# A minibinder against a putative pterin-4-alpha-carbinolamine dehydratase

Target, the putative pterin-4-alpha-carbinolamine dehydratase of Novosphingobium aromaticivorans: MTVARLTDAERDALLAELPEWALREDGLAIVRTFRFADFSQAWGFMNRVALHAEKTDHHPEWFNVYNRVEVTLTTHDADGLSARDADMARAMESFL

Starting minibinder, 94 residues: SEEAEERRRRAEAARRLLAYARGAAEEVARLLGEPEAAEGLLDEYFRRAEAAGDDPDEVEAVVAAAFERFEEFMYERFYRRDPRAGFRFRWAGS

A model of the two together, with the target as the first chain:
Amino acid sequence: MTVARLTDAERDALLAELPEWALREDGLAIVRTFRFADFSQAWGFMNRVALHAEKTDHHPEWFNVYNRVEVTLTTHDADGLSARDADMARAMESFL
Amino acid sequence: SEEAEERRRRAEAARRLLAYARGAAEEVARLLGEPEAAEGLLDEYFRRAEAAGDDPDEVEAVVAAAFERFEEFMYERFYRRDPRAGFRFRWAGS
């Protein structure tokens, strides 16, 4: 039931695997800003993510301004980063 | 059956996205000072999703159509006034 927090080594490996993502200053989340040509493309991306999030019961925190989507991934049950954040980040990149 | 329950869960997950889109449309209408602009916007899609029952492929297709309608609403109402304006989405249960 408990979700395991990533070790420092696992976190560092994740960031090396996904260089477009950055560790938030407190070390408890990863962040990335996605930019698209227009709202239609940004919205389509968000819709694919949203369906995936509902299927896997893990949801991003995000902010959208027209063509830009600012994403934060963290796992509240792990009080930081978990494998769920890694899997979601990989899924998001697959939707590009 | 186990398969039937899985299909039901998938359909329900997809239906929750309609509520999300409706909430976004209502918030946009509120920001525009035109609360009636979002009234009834997605009602058809809620009815179609309900009629689709536990068929997740049909519910997901309805949701996709609703998302296209929301996109049209955004271009017609929100971005016509200020294409650089935005509002924040926060997903429930994050």

The site on the target combined a helical face, running from F39 through W43 to K55, with a neighboring strand from W62 to V65 and its flanking loops. The binder's first helix laid A13, R16 and L17 over the patch formed by target A50, L51 and E54. Its third helix covered target F39 and W43, while its C-terminal strand and tail lay along the target strand.

All structures and effects on binding described here are a prediction model's estimates, presumably sensible but never measured. Each round mutated the best design so far, called the reference, and was compared with it. Residues belong to the binder unless identified as the target's.

## The binder's C-terminal region and the surface around target W43

Round 1 made the mutation P83I in the loop before the binder's strand, where proline had only grazed target Y66. Predicted binding was far weaker, and the binder could not be placed reliably. So slight a contact did not explain the loss, although a hydrophobic, β-branched side chain may have suited the loop poorly.

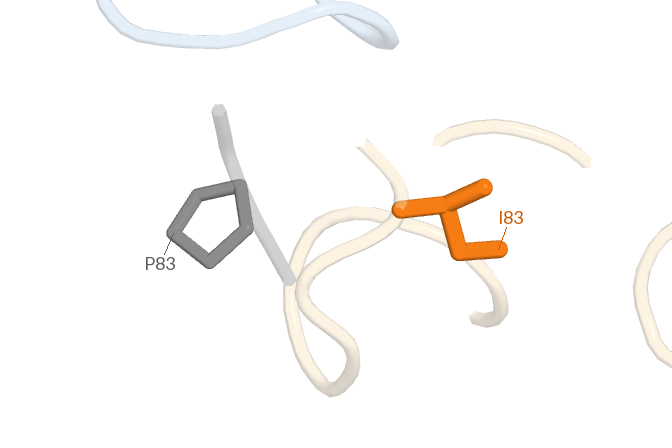
P83I, with the old binder laid onto the new pose, the old side chain in gray and the new in orange; target residues, blue in these close-ups, are too distant to appear here. Each close-up shows one of several predicted models, with close polar atoms joined by dashes; a bond that most other predictions lack is treated as absent in the text.

Round 2 combined F67S and F87L. F67 had rested against target W43 and N47, with a backbone hydrogen bond to the tryptophan, while F87 had brushed target F63 and N64. The pair came out far behind in the prediction, with no dependable binding mode. Removing the rings could have disturbed the helix packing, the strand or both.

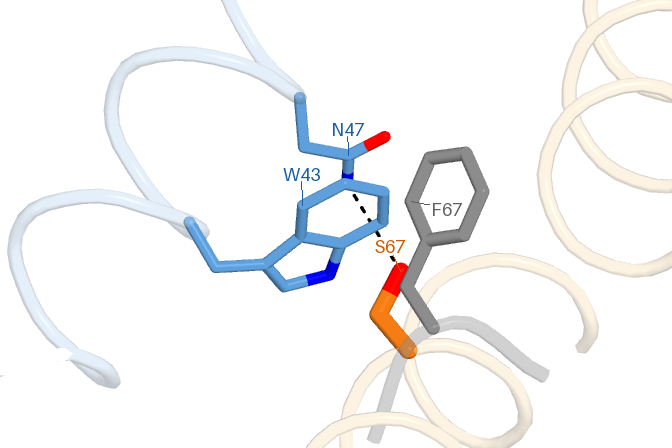
F67S beside target W43 and N47.

Round 3 introduced F67L, R88M and G93T. F67 had covered target W43 and N47, R88 had leaned on target F63, and G93 had just reached target H59. Together the mutations were predicted to destabilize the complex severely. The binder's position became uncertain, leaving no way to assign the loss to one mutation.

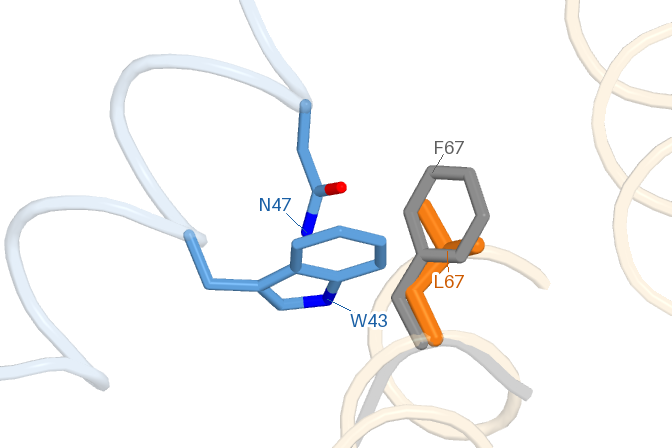
F67L with target W43 and N47.

Round 4 paired R88G with W91T. R88 had touched target F63, while W91 had nestled among target A50, H59 and W62 and hydrogen-bonded to target E54. The pair was expected to reduce affinity greatly, and no convincing complex emerged. Threonine probably could not fill the space left by the indole, and glycine may also have loosened the strand.

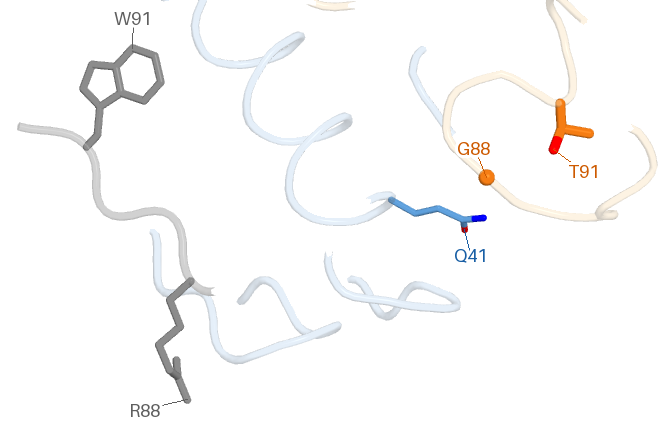
W91T and R88G, with the old binder laid onto the new pose and target Q41 drawn.

Round 5 made F67S and F70L, replacing two rings that had lain against target W43, the first also against target N47. Predicted binding was weaker, so the starting design remained the reference. S67 hydrogen-bonded to both target residues and L70 still met target W43, but E71 and Y75 each gave up an interaction with target S40. The new polar contacts apparently did not repay the lost packing.

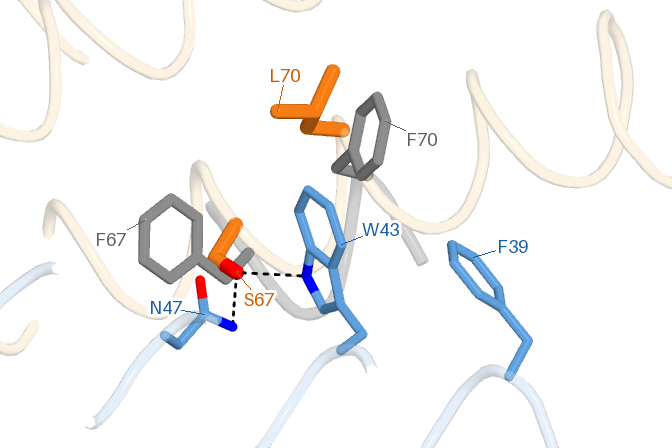
F67S and F70L near target F39, W43 and N47.

## The first helix and the edge of the target strand

Round 6 brought together L17V, R84N and F87V. L17 had sat against target A50, L51 and E54; R84 had skimmed target V65, and F87 target F63 and N64. The variant came out slightly ahead in the prediction, and all three mutations entered the reference. V17 and N84 kept their predecessors' contacts, while V87 formed a backbone-to-backbone hydrogen bond with target N64, although R90 lost its salt bridge to target E61. Valine favors extended conformations and may have improved strand pairing, but its contribution was not isolated here.

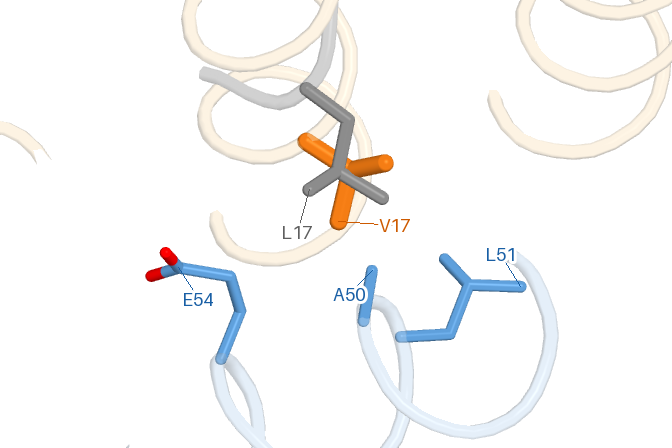
L17V against target A50, L51 and E54.

Round 7 tested F73Y, P83R and A85E. F73 had made no lasting contact with the target, P83 had grazed target Y66, and A85 had lightly touched target N64, V65 and Y66. Predicted binding was essentially unchanged, and the reference was kept. R83 lay against target Y66 and hydrogen-bonded to it, while Y75 lost its own contact with that ring, possibly an even trade. In this setting, the loop did not appear to require proline.

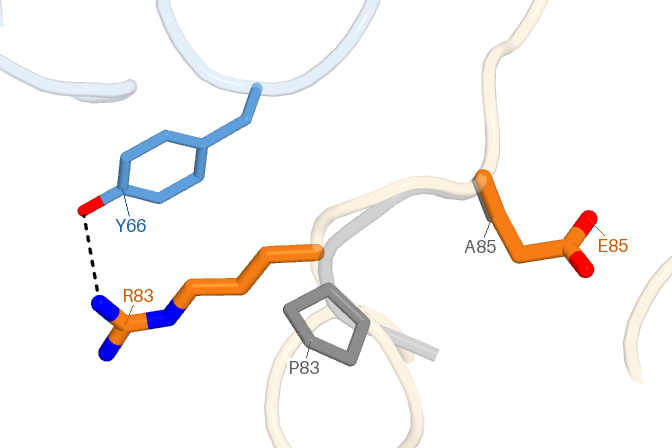
A85E and P83R near target Y66.

Round 8 made A24Q at a position in the first helix that had lacked any persistent target contact. The mutation was predicted to stabilize the complex and was carried forward. Q24 made no steady contact either, but M74 now reached target W43, and Y79 met target V65 and hydrogen-bonded to the backbone of target N64. Y75 lost its bond to the backbone of target S40. The benefit seemed indirect, perhaps a small shift in how the helices sat.

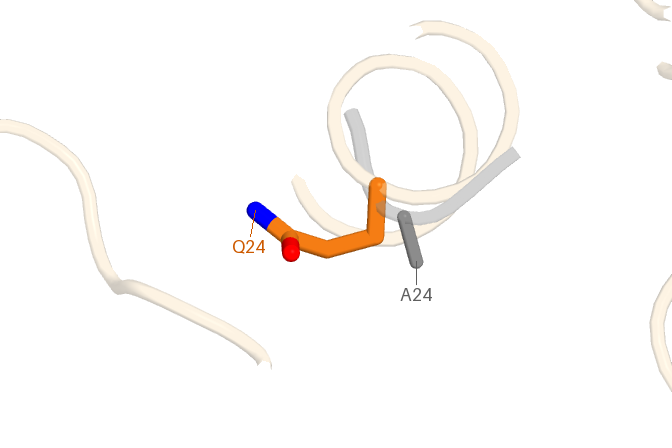
A24Q, with no target residue near enough to be drawn.

## The target's helical face

Round 9 made F67S alone, removing the ring that had covered target W43 and N47. This was expected to reduce affinity sharply. S67 hydrogen-bonded to target W43 but provided none of the former packing, and E71 also lost touch with that tryptophan. A hydroxyl is costly to strip of water, which may have made it a poor fit for this largely nonpolar spot.

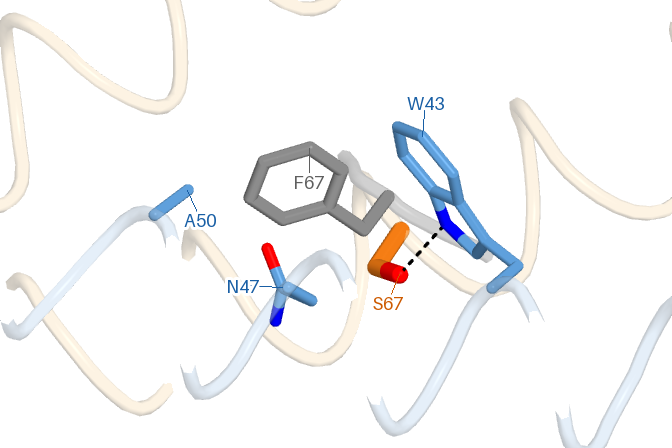
F67S with target W43, N47 and A50.

Round 10 introduced V17K and W91K. V17 had contacted target A50, L51 and E54. W91 had filled a pocket lined by target A50, A53, E54, H59, P60 and W62, hydrogen-bonding to the proline's backbone. The variant fell far behind in the prediction and had no well-defined placement. Both mutations put a charge where a hydrophobic group had been sheltered, so either could have been responsible.

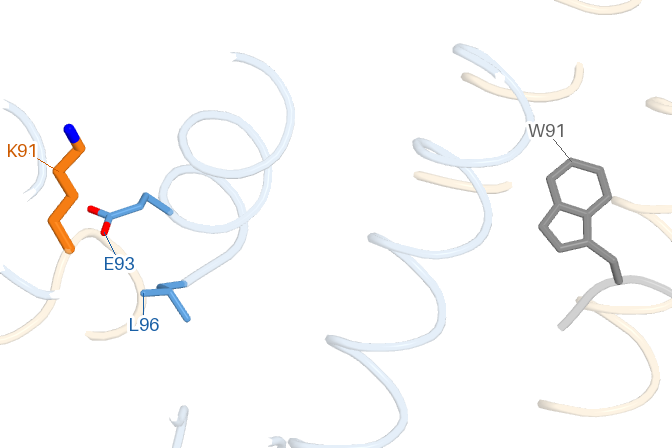
W91K, with the old binder laid onto the new pose and target E93 and L96 drawn.

Round 11 tested F70E, where phenylalanine had rested on target W43. The variant came out about level in the prediction and was not adopted. E70 still lay against the tryptophan, presumably through its methylene groups, and Y20 gained packing with target A50 and W62. An aromatic ring at position 70 therefore seemed dispensable.

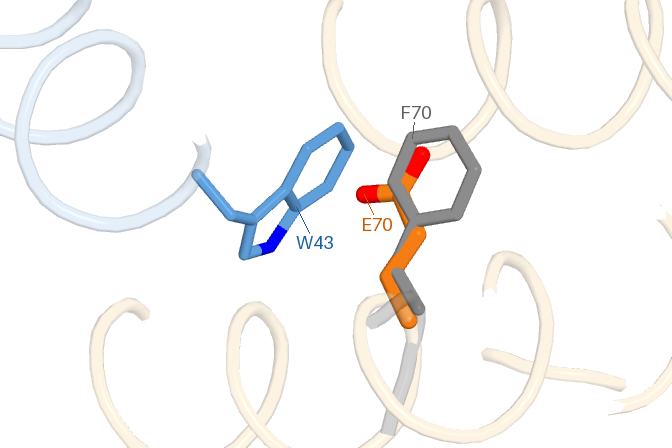
F70E beside target W43.

## The paired strands and the patch around target F39

Round 12 made V87L at the residue whose backbone had hydrogen-bonded to that of target N64. Predicted binding was much weaker. L87 lost the bond and only brushed target N64 and V65. Neither leucine nor the original phenylalanine had formed this link, suggesting that valine's β-branching helped align the strand, though that alone did not explain the size of the loss.

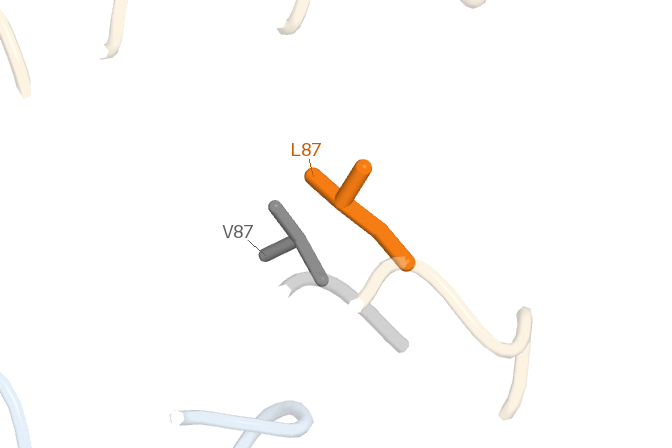
V87L, with the old binder laid onto the new pose and no target residue close enough to show.

Round 13 combined E71S and A85Q. E71 had touched target F39, S40 and W43 and hydrogen-bonded to the serine, while A85 had skimmed target N64 and V65. Expected affinity hardly moved, and the reference stood. S71 gave up the interactions with target S40 but retained both aromatic neighbors, and Q85 stayed peripheral. The hydrogen bond from E71 thus appeared to contribute little.

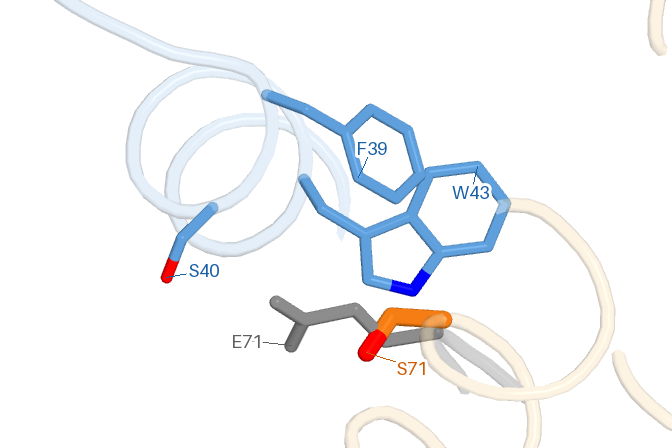
E71S with target F39, S40 and W43.

Round 14 introduced E60W, G86I and V87L. E60 had formed a salt bridge with target K55, G86 had lain loosely along target F63, N64 and V65, and V87 had paired with target N64. The set was predicted to destabilize the complex greatly and gave no trustworthy arrangement. V87L may have been sufficient, given round 12, so little could be concluded about the other two.

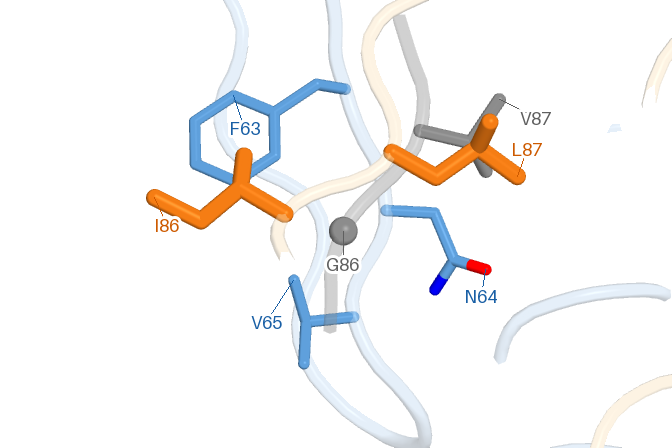
V87L and G86I alongside target F63, N64 and V65.

Round 15 made A13N, E71Q and M74S. A13 had fitted against target E54 and K55, E71 against target F39, S40 and W43, and M74 against target F39 and W43. Predicted binding was far weaker, with the binder's placement unresolved. Because position 71 had already tolerated serine, the likelier causes were the loss of methionine's hydrophobic bulk or crowding at position 13.

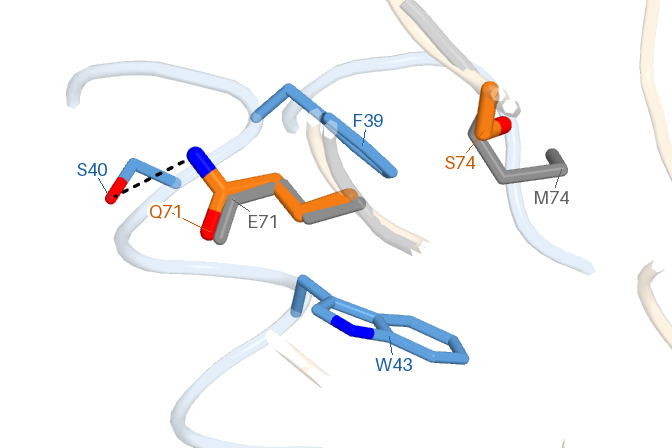
E71Q and M74S near target F39, S40 and W43.

## The third helix and its flanking contacts

Round 16 paired F67A with F70L. Both phenylalanines had pressed on target W43, and F67 on target N47 as well. The variant came out far ahead in the prediction and became the reference. A67 retained only the backbone hydrogen bond to target W43, L70 stayed against that ring, and Q24 now reached it too. Y20 gained packing with target W62, and E60 with target L51.

The smaller side chains may have let the helices settle closer without burying a hydroxyl, as serine would have done in round 5. That comparison was imperfect, since the reference had changed in between, and neither F67A nor F70L was tested alone.

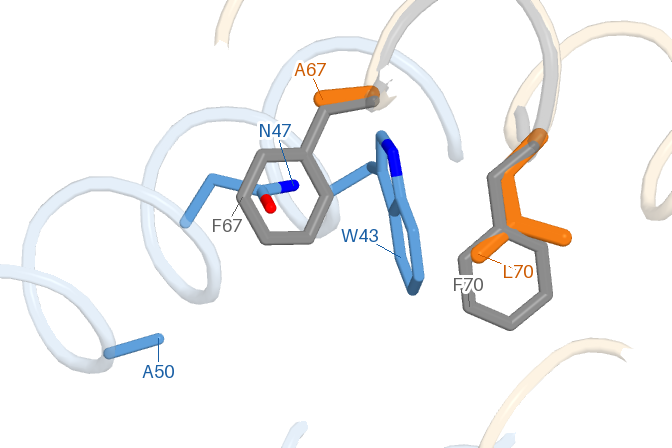
F67A and F70L with target W43, N47 and A50.

Round 17 combined E60H, M74L and R88I. E60 had touched target L51 and paired its charge with target K55, M74 had spanned target F39 and W43, and R88 had leaned on target F63. The mutations were expected to reduce affinity steeply, and no reliable complex was modelled. A lost salt bridge, a poorer fit of branched leucine or a disturbed strand could each have contributed.

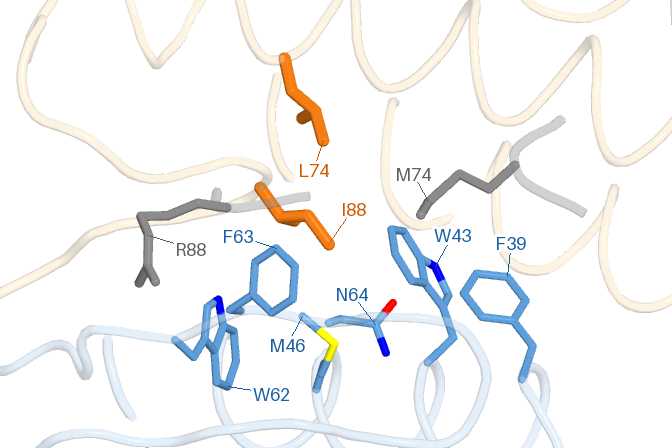
R88I and M74L among target F39, W43, M46, W62, F63 and N64.

Round 18 made V17L, restoring the starting residue where valine had met target A50, L51 and E54. Predicted binding was about the same, so V17 was retained. L17 covered target A50 and L51, while a few contacts elsewhere lapsed, including that of Q24 with target W43. The patch seemed to accept either aliphatic side chain.

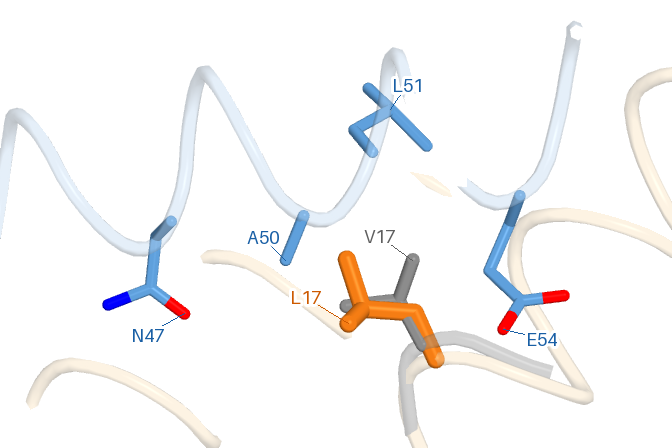
V17L near target N47, A50, L51 and E54.

Round 19 tested R88L, where arginine had lain against target F63. The mutation had no appreciable effect on the predicted stability of the complex and was not kept. L88 preserved the contact, suggesting that arginine had served through its hydrocarbon stem more than its charge.

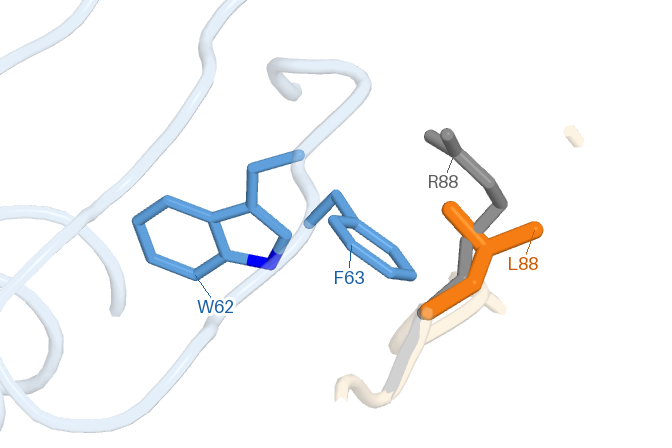
R88L beside target W62 and F63.

## The whole interface

The best design was the reference established in round 16. It carried L17V, A24Q, F67A, F70L, R84N and F87V, and its predicted binding was far stronger than that of the start, with a confidently modelled interface.

Final sequence: SEEAEERRRRAEAARRVLAYARGQAEEVARLLGEPEAAEGLLDEYFRRAEAAGDDPDEVEAVVAAAAERLEEFMYERFYRRDPNAGVRFRWAGS

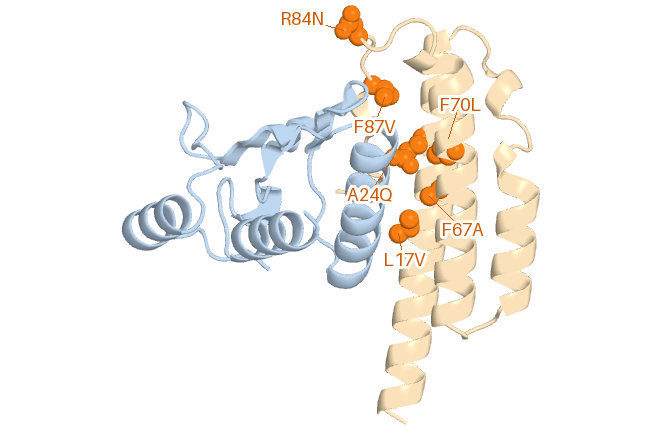
The final complex, with the target in pale blue, the binder in pale orange and side chains that differ from the start as orange spheres.

The predictions favored a compact, mostly nonpolar surface around target W43 and F39. A67 and L70 worked well as a pair, with Q24 and M74 also meeting the tryptophan, and Y75 and Y79 spanning target F39 and Y66. Serine at position 67 was disfavored every time it appeared, whereas positions 70 and 71 accepted polar replacements.

Near target A50 and L51, the favored designs held valine or leucine at position 17, with the large indole of W91 in the adjoining pocket. Along the target strand, the predictions preferred β-branched V87, its backbone paired with target N64, and a side chain at position 88 able to cover target F63, whether arginine or leucine.

The clearest mutations to avoid were F67S, P83I and V87L, each predicted to weaken binding greatly on its own. Changes to A13, E60, M74 or W91, and lysine at position 17, were tested only in combinations, all of which fell far behind in the prediction. With that caveat, the predictions favored keeping a small residue at position 13, an acid at 60 facing target K55, a flexible hydrophobic side chain at 74 and tryptophan at 91.